The target was listed as RNA signal recognition particle, and the sequence may be one domain of it.

Target sequence: MKKNKENYVDGFLLVVPKEKVEEYKKMAEGAKKLWLQHGALDYKECIGEDLNPKPPEGAPEIPLPRSFIEAAGAKPDETVWFSFIVFESRKHRDQVNAKVMVDMEKEMKDFKDKSMPLDIGRVFYGGFKVEVGG

Starting binder sequence: GVTEEEVKELIKELEDLAKEVGDELVQFIVSMYVMIIQTTNLSPEEAAGALKRMIPIAREILEKKRKKEQ

Predicted starting complex, target first:
Amino acid sequence: MKKNKENYVDGFLLVVPKEKVEEYKKMAEGAKKLWLQHGALDYKECIGEDLNPKPPEGAPEIPLPRSFIEAAGAKPDETVWFSFIVFESRKHRDQVNAKVMVDMEKEMKDFKDKSMPLDIGRVFYGGFKVEVGG
Amino acid sequence: GVTEEEVKELIKELEDLAKEVGDELVQFIVSMYVMIIQTTNLSPEEAAGALKRMIPIAREILEKKRKKEQ
């Protein structure tokens, strides 16, 4: 990124059944390739690990952060994923995504039968402008 | 020019085709494609152009599946 501009992030919160995690990782490797090939700065698929906040021992009646398990609506047999793609700017994100759309058209032409490891209707997705970074 | 309602109709057409195909990868790709269209700063003309490229691809997949089932 040349000077003077904040990065942009597409973020995802989603659930994957525990038994489909390896299948999801394989699909995610393909998605990673599509975005990175077109210039995304970073691509991360993060499986939830420490998602059960607990009140401090002896703590008073202070509100605690809510869990990503609750936010995603995850069942005990599901994993939660926080995934994101980093771009140079909002404009760069739109340009990269447009190129990825063309690759998705090619993937459709060459599709092979594969199971779907997640329910797209339960995916949270959005764009975020980085306001403070390091 | 292309209206926002025309884009919505094209989105519905593509989504209906993907459901009819039934293949989970096809439905995932179409869902991601539509999600990108809905969240990017595309003009109605740009969005319609993209949808008009993908719809024939989805229709061809559906037709091929129907022929195999005969």

All structures and binding outcomes here were computed, and none came from an assay.

## Variant 1: Ile61

Binder isoleucine 61, which lay against target Met108 and Phe111, was mutated to tyrosine. The predicted outcome was a loss of binding, so the starting design remained the current lead. Tyrosine reached only Phe111, suggesting that its bulky ring fitted less well beside Met108.

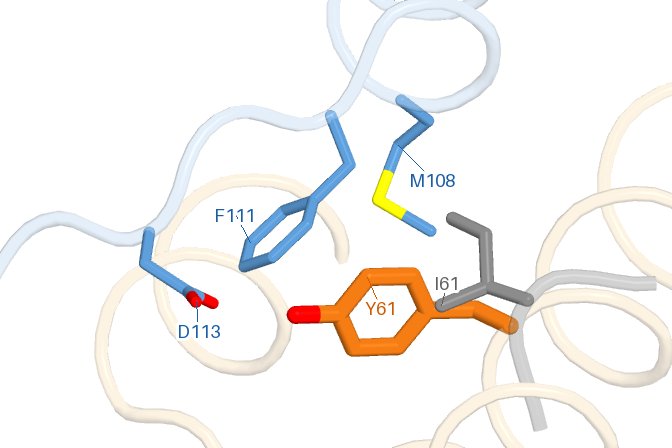
Isoleucine 61 to tyrosine, with the old side chain in gray, the new one in orange, and target Met108, Phe111 and Asp113 in blue. Only one of the repeated predictions is pictured each time, with dashes for its possible hydrogen bonds; a bond that most other predictions lack is treated as absent in the text.

## Variant 2: Glu24 and Val30

Binder glutamate 24 became asparagine, and valine 30 became aspartate. The glutamate had hydrogen-bonded to the backbone of target Met116, and the valine had touched Met108. With both mutations, the binder was predicted to bind far less tightly. It could not be placed reliably on the target. A charge beside the nonpolar Met108 may have been costly, but neither mutation was tested alone.

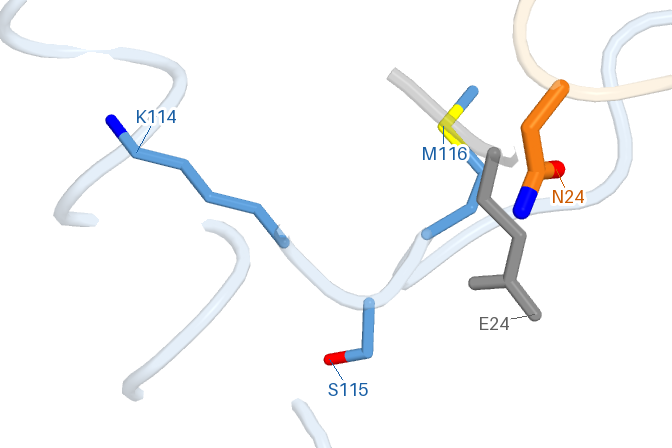
Glutamate 24 to asparagine, overlaid on the earlier pose, with target Lys114, Ser115 and Met116.

## Variant 3: Thr39

Binder threonine 39 was mutated to aspartate. It had touched target Tyr125 and made backbone hydrogen bonds with Arg90 and Arg93. Afterwards, predicted affinity was about level with the current lead, which was kept. Of those contacts only the Arg90 bond survived, though a negative charge near two arginines may have offset the losses.

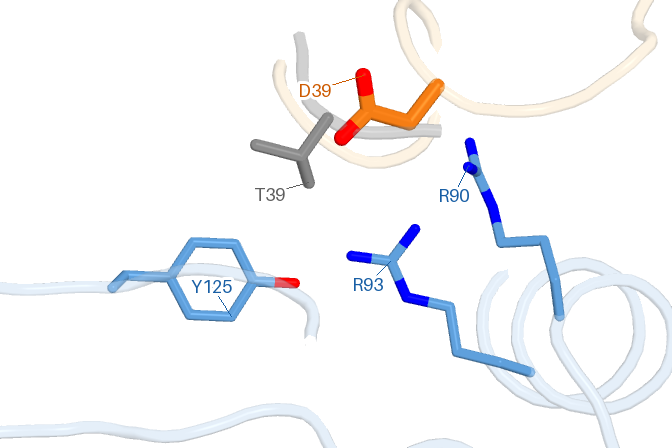
Threonine 39 to aspartate, with target Arg90, Arg93 and Tyr125.

## Variant 4: Met54 and Ile57

In the binder's third helix, methionine 54 became asparagine and isoleucine 57 became tyrosine. Both had rested against target Glu105 and Met108, with the isoleucine also reaching Lys109. The predicted effect was strongly unfavorable for binding. No dependable complex emerged, perhaps because the pair disrupted the nonpolar cover over Met108.

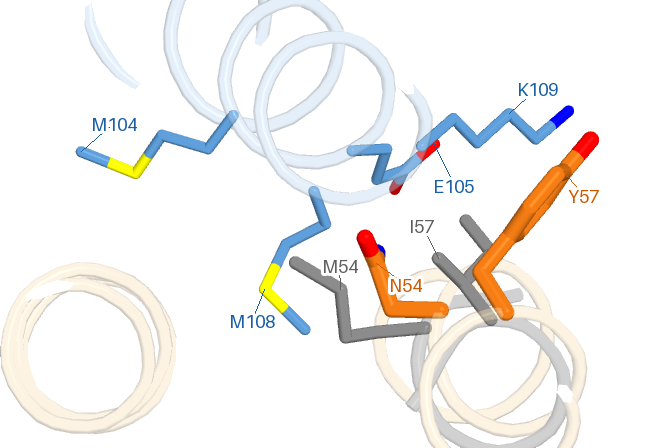
Methionine 54 to asparagine and isoleucine 57 to tyrosine, overlaid on the earlier pose, with target Met104, Glu105, Met108 and Lys109.

## Variant 5: Thr40

Binder threonine 40, a loop residue touching target Asp94, was mutated to serine. The computed outcome was a gain in binding, and this variant became the current lead. Serine only grazed target Arg90, Arg93 and Asp94, so the contacts did not explain the gain.

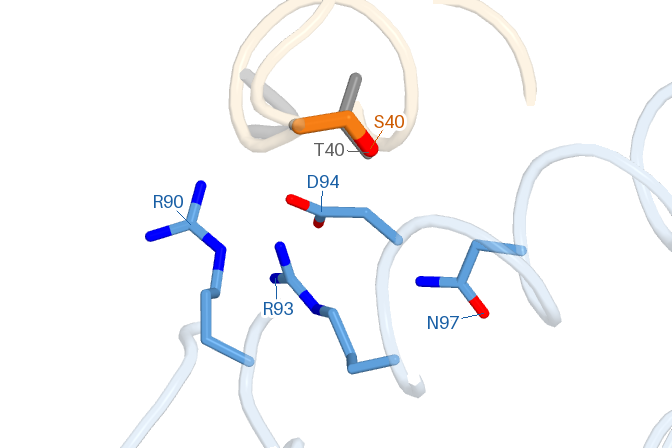
Threonine 40 to serine, with target Arg90, Arg93, Asp94 and Asn97.

## Variant 6: Glu24 and Tyr33

Binder glutamate 24, the partner of target Met116, became methionine, and tyrosine 33 became lysine. The tyrosine had lain across target Met101, Met104 and Glu105, hydrogen-bonding to the last. With these mutations, the modelled binder appeared to bind far less tightly. Its position on the target was uncertain, and either mutation could have been responsible.

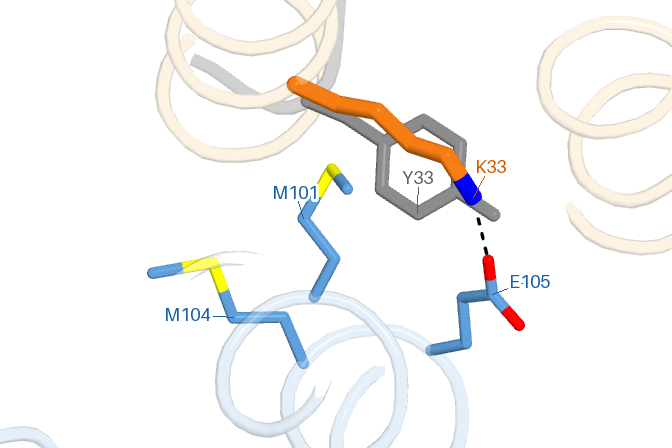
Tyrosine 33 to lysine, with target Met101, Met104 and Glu105.

## Variant 7: Tyr33

Binder tyrosine 33 was next mutated alone, to histidine, putting a smaller ring beside target Met101, Met104 and Glu105. The binder showed a loss in predicted affinity relative to the current lead. Histidine touched all three but hydrogen-bonded to the Met101 backbone instead of Glu105, apparently a poor trade.

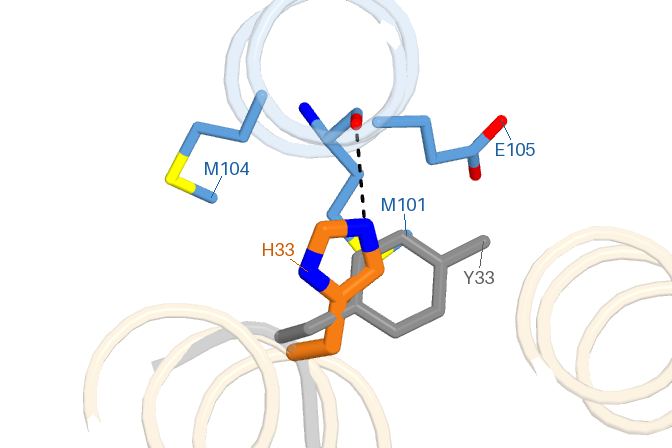
Tyrosine 33 to histidine, with target Met101, Met104 and Glu105.

## Variant 8: Tyr33

The same binder tyrosine was mutated to glutamine, which is polar but has no ring. The computed effect on binding was very unfavorable. Glutamine also bonded to the target's Met101 backbone, but lost Glu105 entirely, while binder Ile36 lost touch with Met101 and Met104. The ring may have helped to organize the surrounding packing.

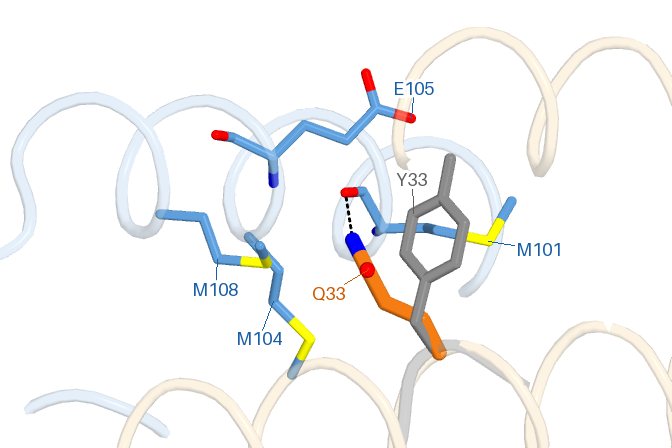
Tyrosine 33 to glutamine, with target Met101, Met104, Glu105 and Met108.

## Variant 9: Tyr33

Mutating binder tyrosine 33 to phenylalanine removed just the hydroxyl. The predicted outcome was a large loss of binding. The ring still met target Met101, Met104 and Glu105, but the hydrogen bond to Glu105 was gone. This suggested that the bond mattered and a ring alone was insufficient.

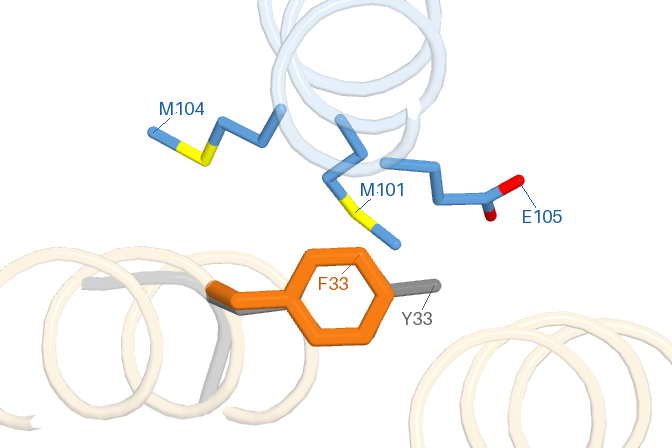
Tyrosine 33 to phenylalanine, with target Met101, Met104 and Glu105.

## Variant 10: Ser40

Binder serine 40, in light contact with target Arg90, Arg93 and Asp94, was mutated to asparagine. With asparagine, the binder was expected to bind less tightly. The new residue touched target Arg93 and hydrogen-bonded to Asn97, but binder Asn41 lost its backbone hydrogen bond with target Asp94. Since serine also outperformed threonine, this loop probably suited a small residue.

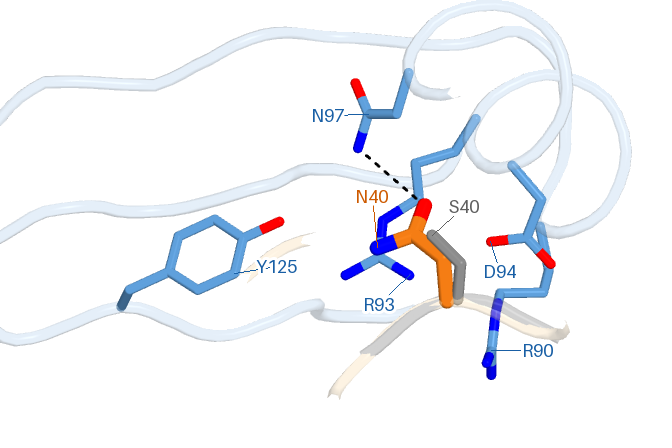
Serine 40 to asparagine, with target Arg90, Arg93, Asp94, Asn97 and Tyr125.

## Variant 11: Leu25 and Ile61

Binder leucine 25 became arginine, and isoleucine 61 became valine. The leucine had touched target Phe111, Lys114 and Met116, and the isoleucine Met108 and Phe111. Afterwards, the binder showed a large gain in predicted affinity and became the current lead, with Ser40 retained. Arginine formed a salt bridge with target Glu107 and stayed against Met116, while valine kept both of isoleucine's partners. The charge pair was a plausible cause, although the two mutations were never separated.

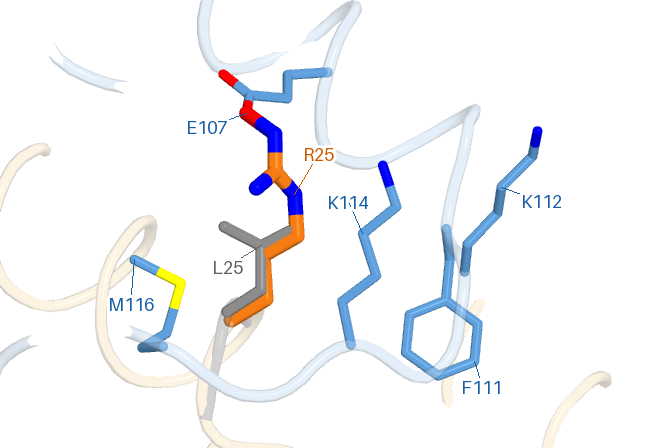
Leucine 25 to arginine, with target Glu107, Phe111, Lys112, Lys114 and Met116.

## Variant 12: Val26 and Met35

Binder valine 26, against target Met108 and Phe111, became leucine, and methionine 35, against target Tyr125, became glutamine. The modelled effect was strongly unfavorable for binding. Both positions kept their partners, but binder Met32 lost target Met104 and Ile120, and binder Thr39 lost Tyr125. Added bulk, added polarity or both may have unsettled the second helix.

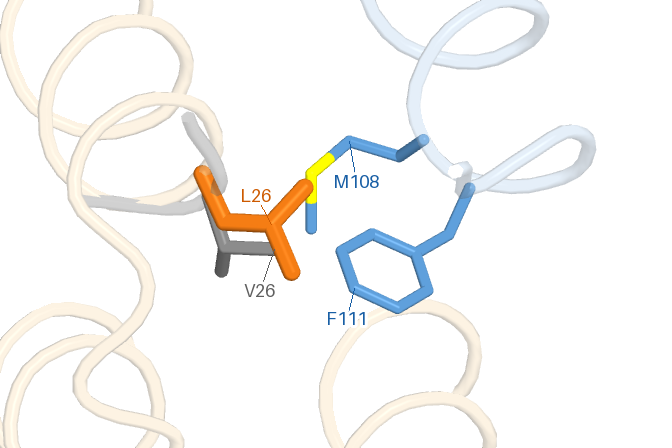
Valine 26 to leucine, with target Met108 and Phe111.

## Variant 13: Asp23

Binder aspartate 23 was mutated to methionine. This loop residue had touched target Phe111 and sat near the like charge of Asp113. The computed outcome was a large loss of binding. The model found no reliable binding position, so removing the repulsion was evidently not enough. A long, nonpolar side chain may have been ill suited here.

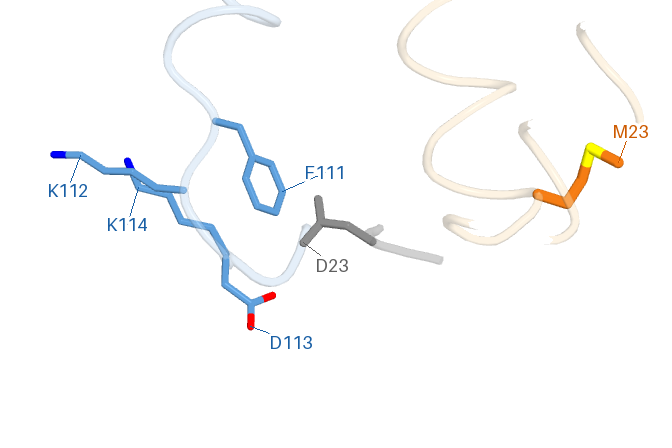
Aspartate 23 to methionine, overlaid on the earlier pose, with target Phe111, Lys112, Asp113 and Lys114.

## Variant 14: Asp23

The same binder aspartate, beside target Phe111 and Asp113, was mutated to serine. With serine, the binder was predicted to bind more tightly, and it became the current lead. Serine kept the Phe111 contact and hydrogen-bonded to Asp113, which also gained a salt bridge from binder Lys65. A small, neutral hydrogen-bond donor seemingly turned a repulsion into an attraction.

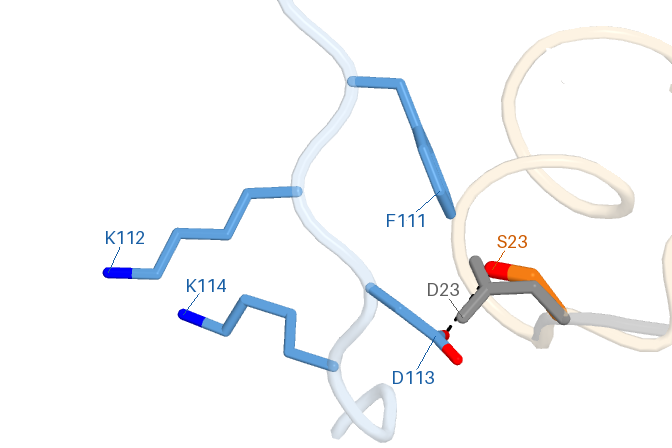
Aspartate 23 to serine, with target Phe111, Lys112, Asp113 and Lys114.

## Variant 15: Tyr33 and Thr39

Binder tyrosine 33, hydrogen-bonded to target Glu105, became isoleucine, and threonine 39, beside target Arg90, Arg93 and Tyr125, became arginine. Afterwards, computed affinity fell below that of the current lead. Arginine preserved threonine's contacts, but isoleucine touched only Met101 and Met104, and binder Arg53 and Ile57 also lost their packing against Glu105. That fitted the earlier results at position 33, though placing arginine near two target arginines could also have contributed.

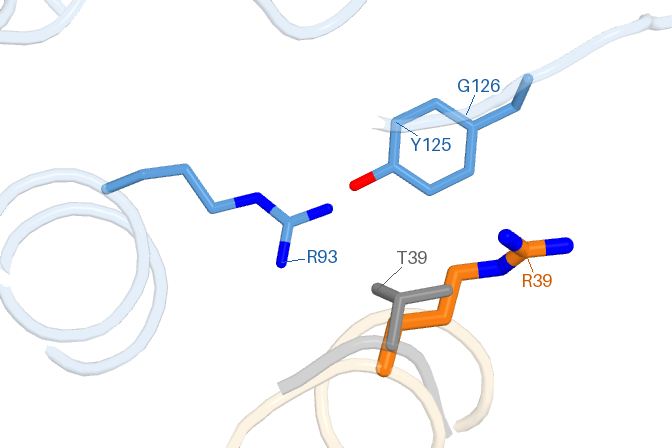
Threonine 39 to arginine, with target Arg93, Tyr125 and Gly126.

## Variant 16: Ser23 and Ile36

Binder serine 23 became histidine, and isoleucine 36 became asparagine. The serine had bonded to target Asp113, and the isoleucine had rested on Asn97, Met101 and Met104. The predicted effect on binding was very unfavorable. No trustworthy arrangement was found, possibly because of crowding at position 23, a polar group against the methionines, or both.

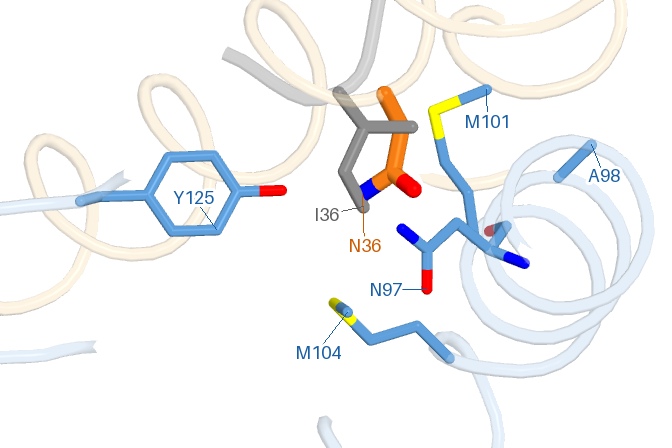
Isoleucine 36 to asparagine, overlaid on the earlier pose, with target Asn97, Ala98, Met101, Met104 and Tyr125.

## Variant 17: Glu24

Binder glutamate 24 was mutated to phenylalanine. It had touched target Ser115 and Met116 and hydrogen-bonded to the latter's backbone. The modelled outcome was a large loss of binding. The ring kept both neighbors but could not make that bond, and binder Lys65 lost its salt bridge with target Asp113. Together, these losses probably weakened the hold on this target loop.

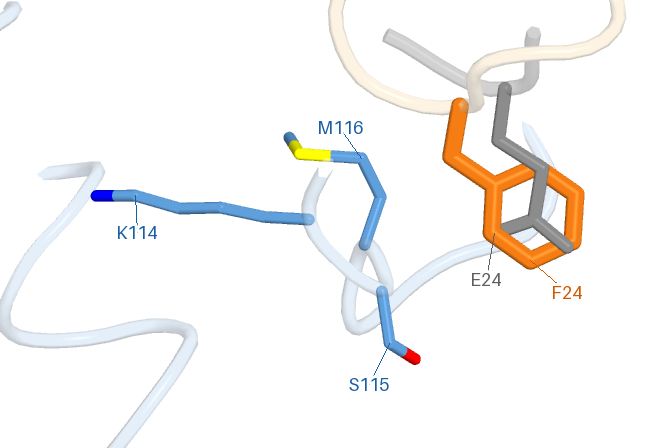
Glutamate 24 to phenylalanine, with target Lys114, Ser115 and Met116.

## Final design and target preferences

The best design was variant 14, which carried aspartate 23 to serine, leucine 25 to arginine, threonine 40 to serine and isoleucine 61 to valine. Its interface was modelled with confidence, and it was predicted to bind far better than the starting design.

Final binder sequence: GVTEEEVKELIKELEDLAKEVGSERVQFIVSMYVMIIQTSNLSPEEAAGALKRMIPIAREVLEKKRKKEQ

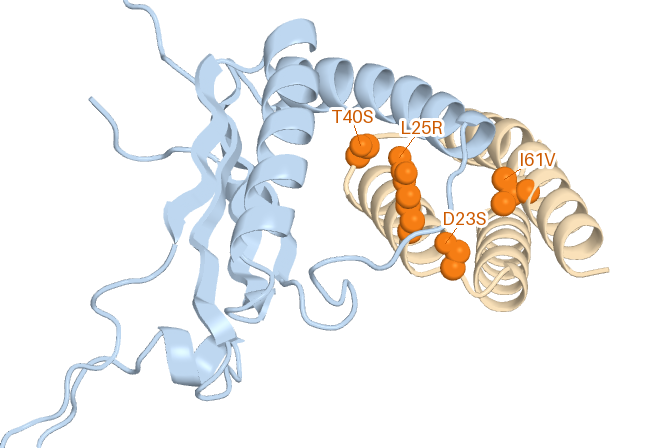
The whole final complex, with the target in pale blue, the binder in pale orange and the mutated side chains as orange spheres.

The predictions favored a nonpolar face against target Met101, Met104, Met108 and Phe111, supplied by binder Val26, Ile29, Met32, Ile36, Ile37, Met54, Ile57 and Val61. Binder Phe28 and Met35 extended it toward target Ile120 and Tyr125, respectively. Several of these positions were never varied, so their roles were inferred from structure alone.

Around that face, the predictions favored well-matched polar partners: binder Tyr33 and Arg53 for target Glu105, Arg25 for Glu107, Ser23 and Lys65 for Asp113, and Glu24 for the Met116 backbone. Position 33 seemed to need both ring and hydroxyl, while loop positions 23 and 40 did best with serine. The predictions argued against replacing Tyr33, a negative charge beside target Asp113, aromatic rings at binder positions 24 and 61, and larger residues at 23 and 40. Polar substitutions in the nonpolar face also fared poorly, though they were only tested alongside other mutations.